# Mutating an antibody Fv against an anti-sigma factor antagonist

The target was the anti-sigma factor antagonist from a Nitrospinota bacterium, or possibly one domain of it: MSSSKKARDTLTPLFQANNKAIIVDLSGVSCIDSSGIATLVEGLQWSHSSQNKFRLVSLTPGVKDVFEIARLLTVFEVFDTKEEALVN

The starting antibody Fv, numbered sequentially along each chain, was: VH: EVQLVESGGGLIQPGGSLRLSCAASGLKLKNYGTSWVRQAPGKGLEWVSVLARDTRPFYAGSVKGRFTISRDNSKNTLYLQMNSLRAEDTAVYYCARLDEEQDDEVWGQGTTVTVSS VL: DIQMTQSPSSLSASVGDRVTITCRASQSNGIFLNWYQQKPGKAPKLLIYAVNYLQSGVPSRFSGSGSGTDFTLTISSLQPEDFATYYCQQPPLEDTETFGPGTKVDIK

Folding the sequences together gives this model.
């Protein structure tokens, strides 16, 4: 099982809950594939449709490189730490 | 002015090797993701390879195992080593720099590779 | 593997026309899709990234939309400089072809 399936299984129930914000900690994720990115994109779409927050924290270098290549660094709200994501 | 200039193309027989170069000026390639994209005569665009700024490479399936992307920071130059060339590798090869933070994308003018007996 | 298709493969249009080009991916990739413009003898130019984000310096007559597997590039009022071939593109996250086959927009 890749990190993408684990991320999808963790995130999907949260989109269905009545949350005002979801903060995803990616510090334990060393690589991500298109399925994992698609799950994160669902979170972004959730944030736009619900006018809630969907924020990513602690992207590892490998994940950050993939986001750069996919031109997603400016599309998501990305922070270095959970504390920074909570304050803004 | 930011420029990318490709070189190293030419005529080669099947099974041969070529190394393409992409020399950059006006920026340091080490700060950016960079890529190679090719276009066969009269055909559409095909991505070939991407090098992340931390030097992690990605390859299209059609070239994996045959092509190697690399960068020499002291020469500010991106390379594509092409081995075991086939007729279907015939194309114009472009290099490009990816920079989402500044919302700019820069392309070279291309270098032509022809693989023919 | 993700396969990209575009429709139509070519079209003829007049200056001032609204032009719509469709791209379909074989698998969902909703926000990743980019659009490129290429004129003969020139390198491609990025127009739209991440489905609907307009690249800096690109005229506002260009727009993108779509989700799931279906995406659209729209030119609201075609200008003489817009006659070109347009490619949709999925970023290269897997060992597959990432560009669509292209749509040629010609002057009528």
């Amino acid at each position: 099982m890749s990190s993408s399936k684990k991320a999808r299984d963790t995130l999907t129930p949260l989109f269905q809950a009545n949350n005002k914000a979801i903060i995803v900690d990616l510090s334990g994720v060393s690589c991500i594939d298109s399925s994992g990115i698609a799950t994160l994109v669902e979170g972004l779409q959730w944030s736009h449709s619900s006018q809630n927050k969907f924020r990513l924290v602690s992207l590892t270098p490998g994940v950050k490189d993939v986001f750069e290549i996919a031109r997603l660094l400016t599309v998501f709200e990305v922070f270095d730490t959970k504390e920074e994501a909570l304050v803004n | 002015e930011v420029q990318l200039v490709e070189s190293g193309g030419g005529l080669i027989q099947p099974g041969g090797s070529l190394r393409l170069s992409c020399a950059a000026s006006g920026l340091k390639l080490k700060n950016y993701g960079t890529s190679w994209v090719r276009q066969a005569p009269g055909k559409g665009l095909e991505w070939v390879s991407v090098l992340a700024r931390d030097t992690r490479p990605f390859y299209a399936g059609s070239v994996k195992g045959r092509f190697t992307i690399s960068r020499d920071n002291s020469k500010n130059t991106l390379y594509l080593q092409m081995n075991s060339l086939r007729a279907e590798d015939t194309a114009v090869y472009y290099c490009a720099r990816l920079d989402e933070e500044q919302d700019d994308e820069v392309w070279g003018q291309g270098t032509t590779v022809t693989v023919s007996s | 593997d993700i396969q990209m298709t575009q429709s139509p493969s070519s079209l003829s249009a007049s200056v001032g026309d609204r032009v719509t080009i469709t791209c379909r991916a074989s698998q969902s990739n909703g926000i990743f899709l980019n659009w490129y413009q290429q004129k003969p003898g020139k390198a491609p130019k990025l127009l739209i990234y991440a489905v609907n984000y307009l690249q800096s310096g690109v005229p506002s007559r260009f727009s993108g939309s779509g989700s799931g597997t279906d995406f659209t590039l729209t030119i609201s009022s075609l200008q003489p400089e817009d006659f070109a071939t347009y490619y949709c593109q999925q970023p290269p996250l897997e060992d597959t072809e990432t560009f669509g086959p292209g749509t040629k927009v010609d002057i009528k």

Every structure here, and every gain, loss or lack of change in binding, was estimated by computation rather than measured.

## Heavy CDR2 and light CDR1

Step 1 changed heavy Arg53 to Asn and heavy Leu98 to Tyr, and the predicted effect was negative. Arg53 had formed a salt bridge with target Glu68, while Leu98 had only brushed target Glu68 and Arg71. Neutral asparagine cannot keep that bridge, but the variant had no reliable pose, so the cause stayed uncertain.

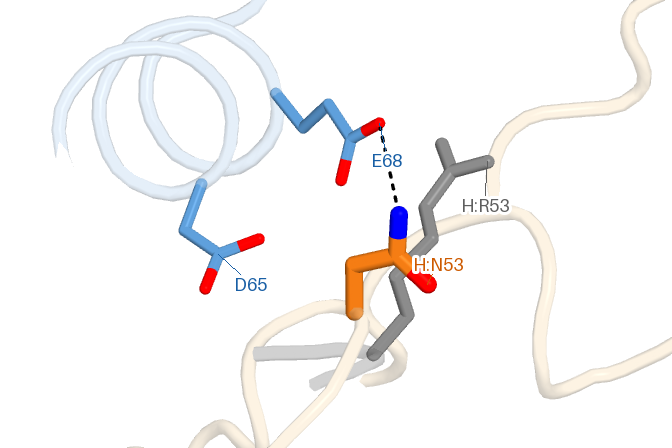
Heavy Arg53 to Asn, with the old side chain gray, the new one orange, and target Asp65 and Glu68 blue. Only one of the repeated predictions is pictured each time, with dashes for its possible hydrogen bonds; the discussion ignores those that don't recur across predictions.

Step 2, light Asn29 to Ile, was predicted to weaken binding, leaving the starting design as the incumbent, or best so far. Asn29 had made no lasting target contact and the variant could not be placed with confidence, so contacts offered no explanation.

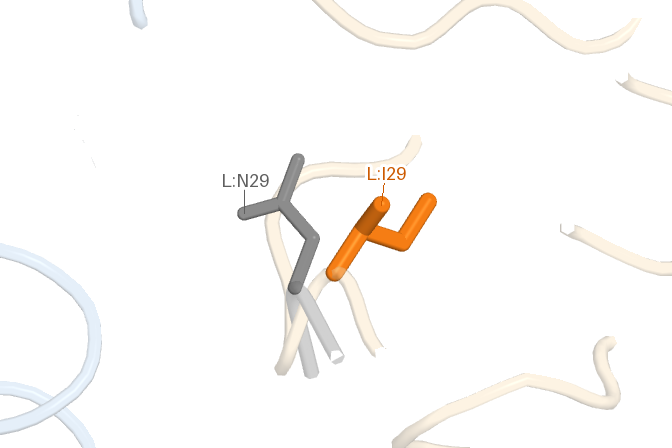
Light Asn29 to Ile, with no target residue near enough to draw.

## Across the heavy-chain loops

In step 3, heavy Tyr32 to Ile and heavy Glu100 to Asp had a positive predicted effect, and both entered the incumbent. Position 32 grazed target Glu68 before and after. Glu100, in CDR3, had rested against target Arg71 and hydrogen-bonded to the backbone of Arg71 and Leu72, contacts the shorter aspartate gave up. Elsewhere, light Phe32 left target Val41, and the backbone of heavy Arg53 gained a hydrogen bond to target Glu68. That bond may have helped, but neither mutation could be credited alone.

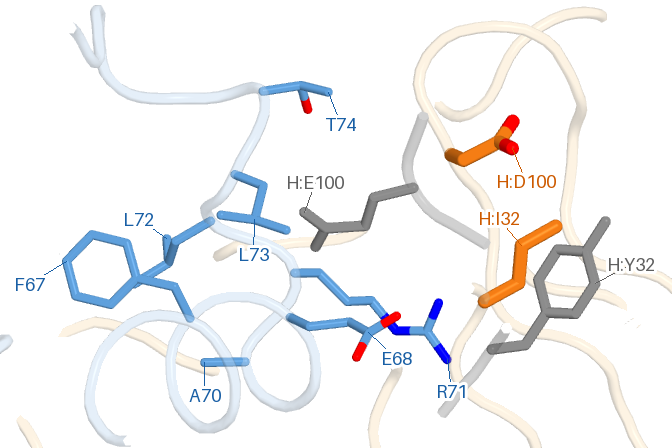
Heavy Tyr32 to Ile and Glu100 to Asp, with target residues including Glu68, Arg71 and Leu72.

Step 4 paired heavy Arg53 to Gly with light Asn29 to Ile and was predicted to weaken binding. Arg53's salt bridge and backbone hydrogen bond to target Glu68 disappeared, along with its packing against target Lys64 and Glu68. The backbone of heavy residues 53 to 55 bonded to target Asp65 instead. Light position 29 lost a faint contact with target Ser34, and since that mutation had been unfavorable alone, glycine could not take all the blame.

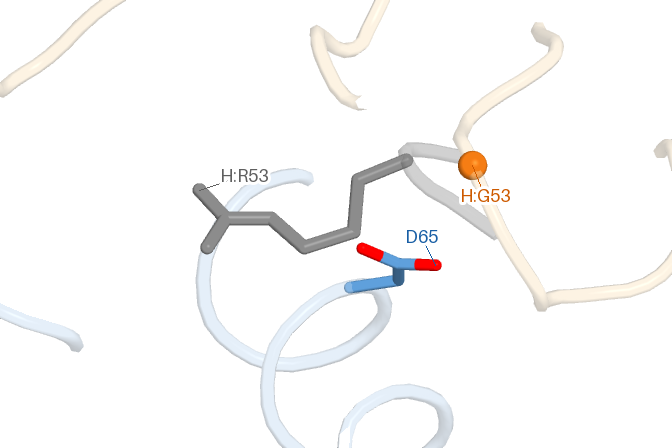
Heavy Arg53 to Gly beside target Asp65, with the old binder laid onto the new pose.

The predicted effect of step 5, heavy Phe58 to Asn, was negative. The CDR2 phenylalanine had lain against target Ile69, whereas the small, polar asparagine found no steady partner. Heavy Arg53 also lost its packing and backbone bond to target Glu68. Losing nonpolar cover beside target Ile69 probably contributed, even though heavy Leu98 picked up a contact there.

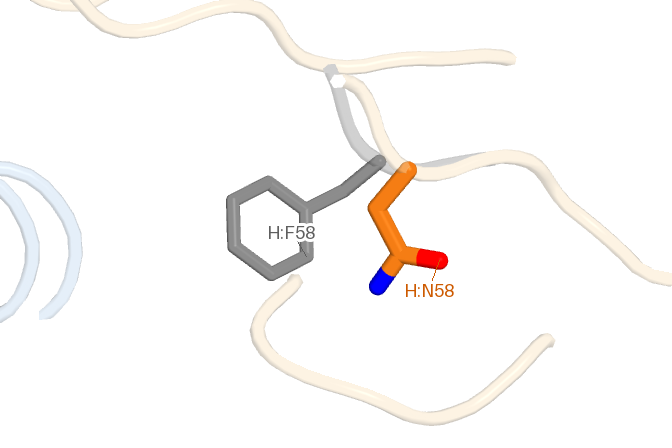
Heavy Phe58 to Asn, with the old binder laid onto the new pose and no target residue near enough to draw.

## Around target Val41, Glu68 and Arg71

Step 6, light Phe32 to Leu, was predicted to strengthen binding and was carried forward. The CDR1 ring had touched target Ser34, Ile37, Ala70 and Leu72. Leucine settled against target Val41 and Leu72, while neighboring light Ile31 shifted from target Val41 to Ser34. A smaller, branched hydrophobic side chain seemed to fit this aliphatic patch better, despite touching less of the target.

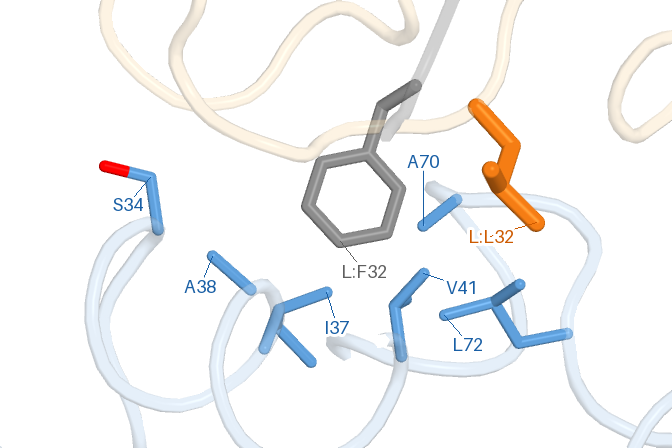
Light Phe32 to Leu among target Ser34, Ile37, Ala38, Val41, Ala70 and Leu72.

Heavy Arg53 to Ser and light Tyr49 to Asn gave step 7 a negative predicted effect. Serine hydrogen-bonded to target Glu68 but could not offer a salt bridge. Tyr49, a framework residue, had packed against target Arg71 and Val75. Asparagine bonded to the Arg71 backbone instead, and light Leu46 lost its contact with that arginine. The new hydrogen bonds apparently did not repay the lost charge pairing and packing.

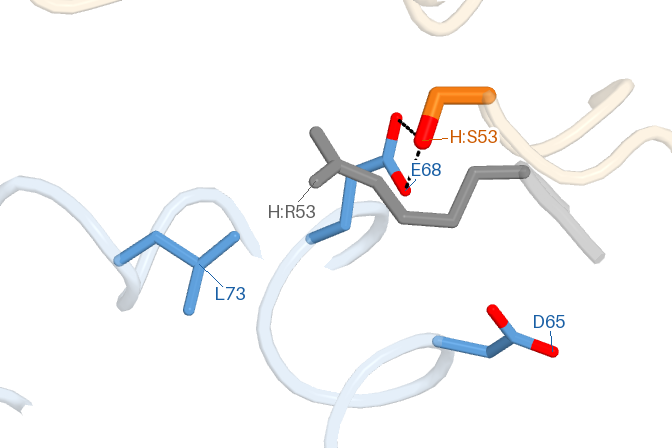
Heavy Arg53 to Ser near target Asp65, Glu68 and Leu73.

Step 8 introduced heavy Gly33 to Lys and heavy Ala52 to Arg, with a strongly negative predicted effect. The Gly33 backbone had bonded to target Glu68, and Ala52 had sat against target Asp65. Positive charges might seem suited to these acids, but long side chains may not have fitted. No dependable pose emerged to check that idea.

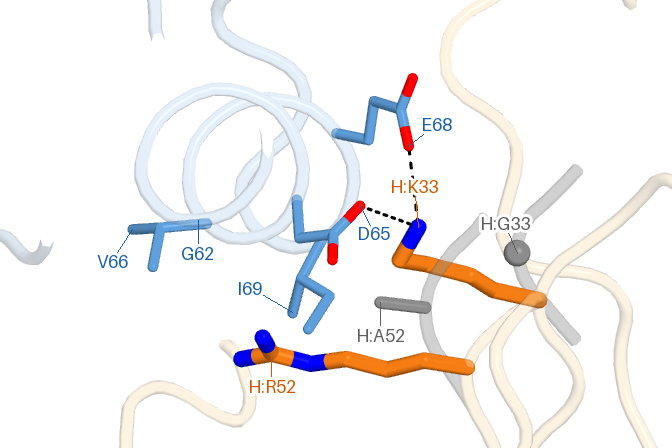
Heavy Gly33 to Lys and Ala52 to Arg, with target residues including Asp65, Glu68 and Ile69.

Step 9, heavy Ile32 to Gln with light Ala50 to Trp, was predicted to weaken binding greatly. Ile32 had skimmed target Glu68, and Ala50 had lightly touched target Arg71 and Val75. Crowding by the bulky tryptophan was plausible, though the variant's placement was too uncertain to tell.

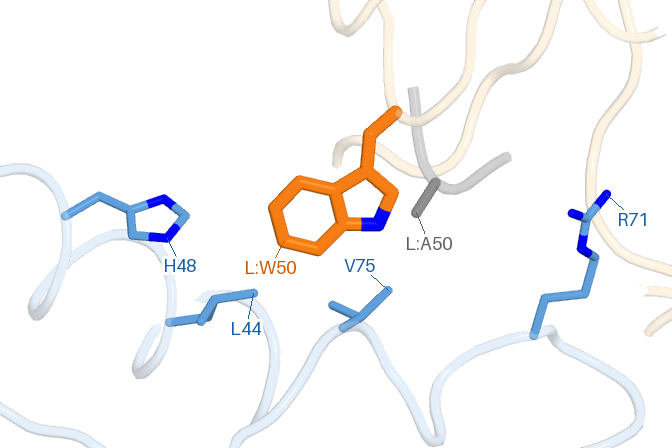
Light Ala50 to Trp near target Leu44, His48, Arg71 and Val75.

## The surface around target Ile69

Step 10, heavy Phe58 to Val, had an essentially neutral predicted effect, so the incumbent kept phenylalanine. Valine only just reached target Ile69, but heavy Ala52 gained packing there, as did light Leu93 at target Ala70. Set beside the asparagine result, this suggested that hydrophobic character mattered more at position 58 than the ring itself.

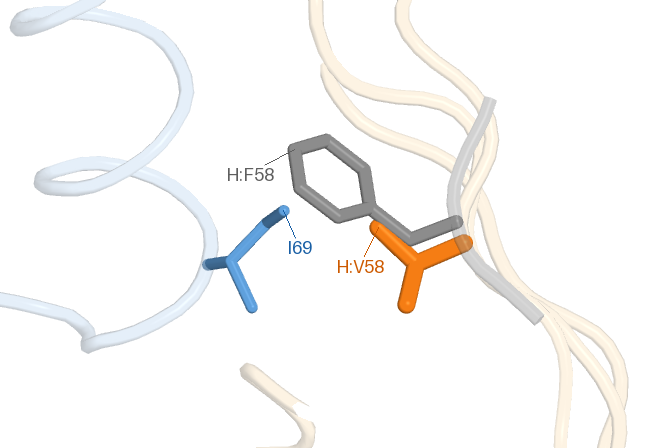
Heavy Phe58 to Val beside target Ile69.

In step 11, light Asn29 to Asp and light Pro92 to Met were predicted to weaken binding sharply. Asp29 packed against target Ser34, which asparagine had merely grazed, and methionine kept proline's contact with target Ile69. Target Arg71 gained a salt bridge with light Glu97 but lost one with heavy Asp99, plus its packing against light Leu46. Removing a rigid proline may have reshaped light CDR3, although neither mutation was tested separately.

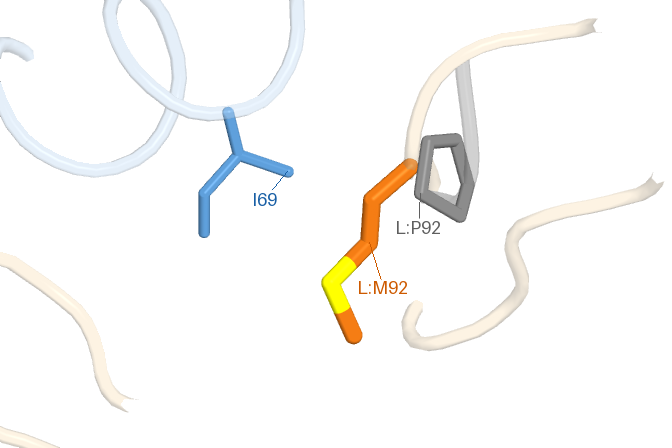
Light Pro92 to Met beside target Ile69.

Step 12 changed only light Leu93 to Glu, and the predicted effect was strongly negative. This CDR3 leucine had nestled against target Val66 and Ile69. Glutamate left both and barely reached target Ser34, from which light Ile31 also came away. A charged group is costly to bury, which likely made it a poor match for this hydrophobic surface.

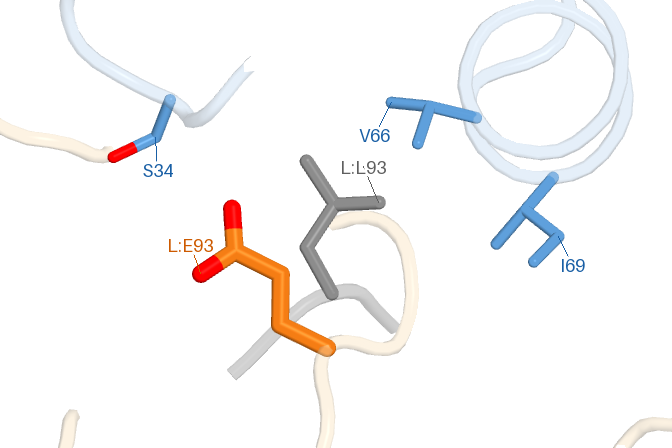
Light Leu93 to Glu with target Ser34, Val66 and Ile69.

A large negative effect was predicted for step 13, light Leu32 to Tyr with light Leu93 to Arg. Leu32 had covered target Val41 and Leu72, and Leu93 had covered target Val66 and Ile69. The variant lacked a trustworthy pose, but larger, more polar side chains plausibly suited these greasy patches poorly.

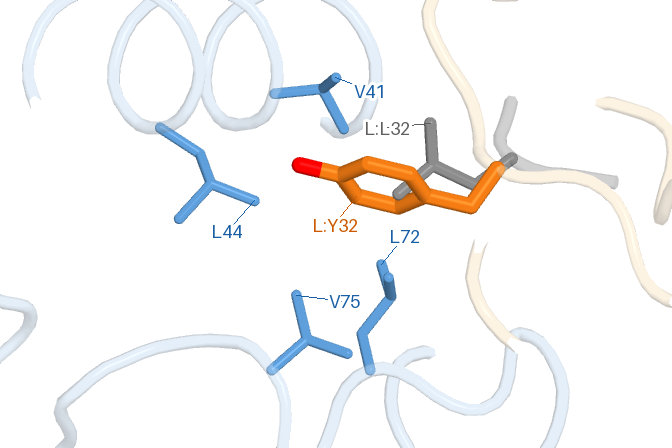
Light Leu32 to Tyr, laid onto the earlier design's pose, with target Val41, Leu44, Leu72 and Val75.

## The loops facing target Asp65 and its neighbors

Step 14, heavy Arg53 to Pro with heavy Glu105 to Asp, was predicted to weaken binding. Proline, which has neither a charge nor a backbone NH, lost arginine's bonds to target Glu68 and leaned on target Asp65. Asp105 preserved the salt bridge to target Arg71, but heavy Asp99 lost its own. Either loss could have mattered.

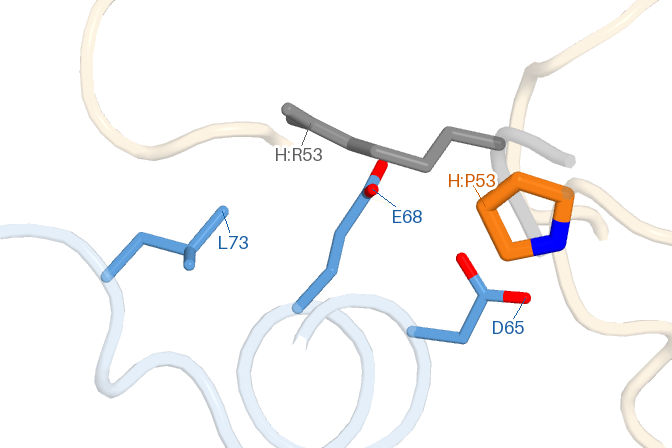
Heavy Arg53 to Pro near target Asp65, Glu68 and Leu73.

For step 15, heavy Gly33 to His and light Gly30 to Ile, the predicted effect was strongly negative. Histidine packed against target Asp65, Glu68 and Ile69, replacing glycine's backbone bond to Glu68 with a side-chain bond. Heavy Ala52 came off target Asp65, and heavy Arg53 traded its packing and backbone bond at target Glu68 for a salt bridge to Asp65. Light position 30 lost slight contacts with target Ala38 and Val41. As in step 8, bulk at heavy position 33 may have disturbed the fit, though the light mutation could also have contributed.

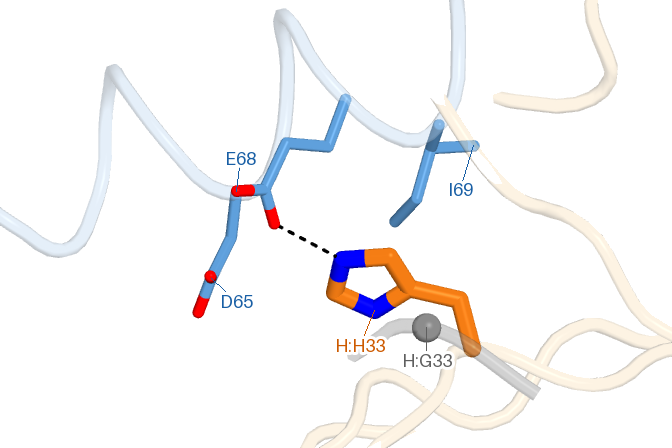
Heavy Gly33 to His with target Asp65, Glu68 and Ile69.

Step 16 combined heavy Asp54 to His with heavy Thr55 to Val and was predicted to strengthen binding, giving a new incumbent. Asp54 had held its negative charge close to target Asp65. Histidine instead hydrogen-bonded to that acid through side chain and backbone, and packed against it and target Pro61. Where Thr55 had lacked a steady partner, valine met target Gly62 and Asp65 and added a backbone bond to the latter. Heavy Arg53 moved its backbone bond from target Glu68 to Asp65 and gained a salt bridge there. Relieved repulsion and added packing probably both helped, but their shares could not be separated.

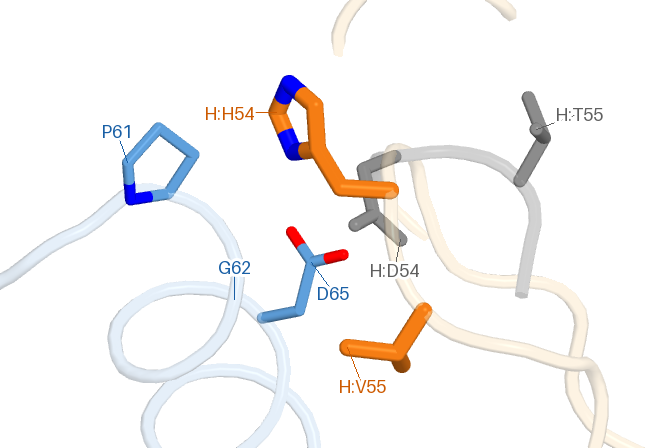
Heavy Asp54 to His and Thr55 to Val with target Pro61, Gly62 and Asp65, the old binder laid onto the new pose.

Step 17, heavy Arg56 to Ile with light Leu93 to Glu, was predicted to weaken binding greatly. Arg56 had held no steady contact, and isoleucine only grazed target Asp65, to which heavy Arg53 lost its bonds. Glu93 hydrogen-bonded to target Ser34 but again abandoned target Val66 and Ile69. Given step 12, that mutation was the likelier cause.

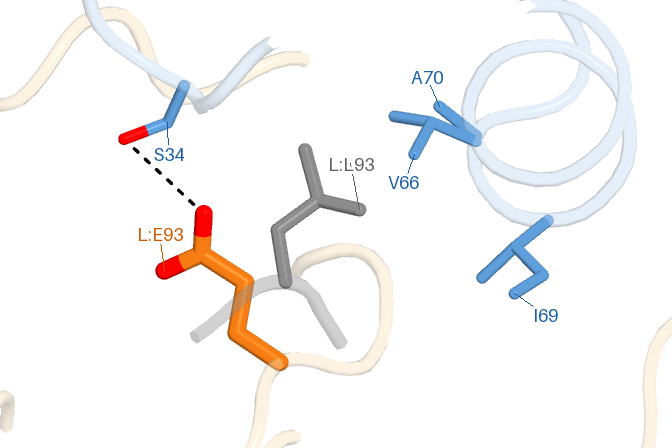
Light Leu93 to Glu with target Ser34, Val66, Ile69 and Ala70.

## The interface as a whole

The best design came from step 16 and carried heavy Tyr32 to Ile, Asp54 to His, Thr55 to Val and Glu100 to Asp, plus light Phe32 to Leu. It was predicted to bind far better than the start, with moderate confidence in the modelled interface.

Its sequence was: VH: EVQLVESGGGLIQPGGSLRLSCAASGLKLKNIGTSWVRQAPGKGLEWVSVLARHVRPFYAGSVKGRFTISRDNSKNTLYLQMNSLRAEDTAVYYCARLDDEQDDEVWGQGTTVTVSS VL: DIQMTQSPSSLSASVGDRVTITCRASQSNGILLNWYQQKPGKAPKLLIYAVNYLQSGVPSRFSGSGSGTDFTLTISSLQPEDFATYYCQQPPLEDTETFGPGTKVDIK

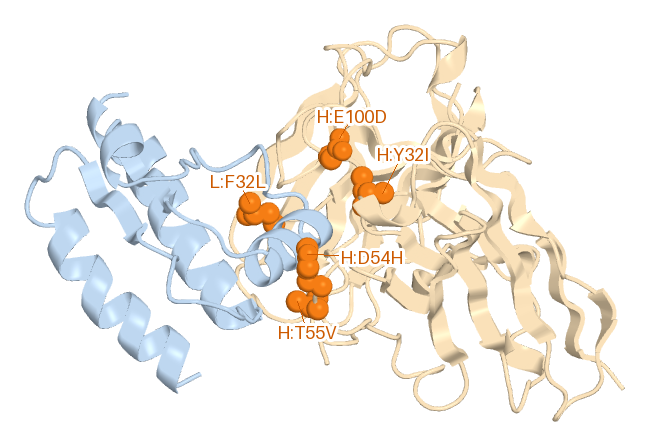
The final complex, with the target pale blue, the binder pale orange and the mutated side chains as orange spheres.

The predictions favored leucine at light 32 against target Val41, leucine at light 93 against target Val66 and Ile69, and a hydrophobic residue at heavy 58. Facing the target's acidic Asp65 and Glu68, they favored heavy Arg53, His54 and Val55, with heavy Gly33 and Ala52 left small. Target Arg71 was held by the acids heavy Asp99 and Glu105 and by light framework residues Tyr36, Leu46 and Tyr49.

The predictions argued most directly against charge at light 93, a small polar residue at heavy 58 and isoleucine at light 29. More tentatively, since the evidence came from paired mutations, they disfavored an acid at heavy 54, replacing heavy Arg53 or light Pro92, and adding bulk at heavy 33, heavy 52 or light 50.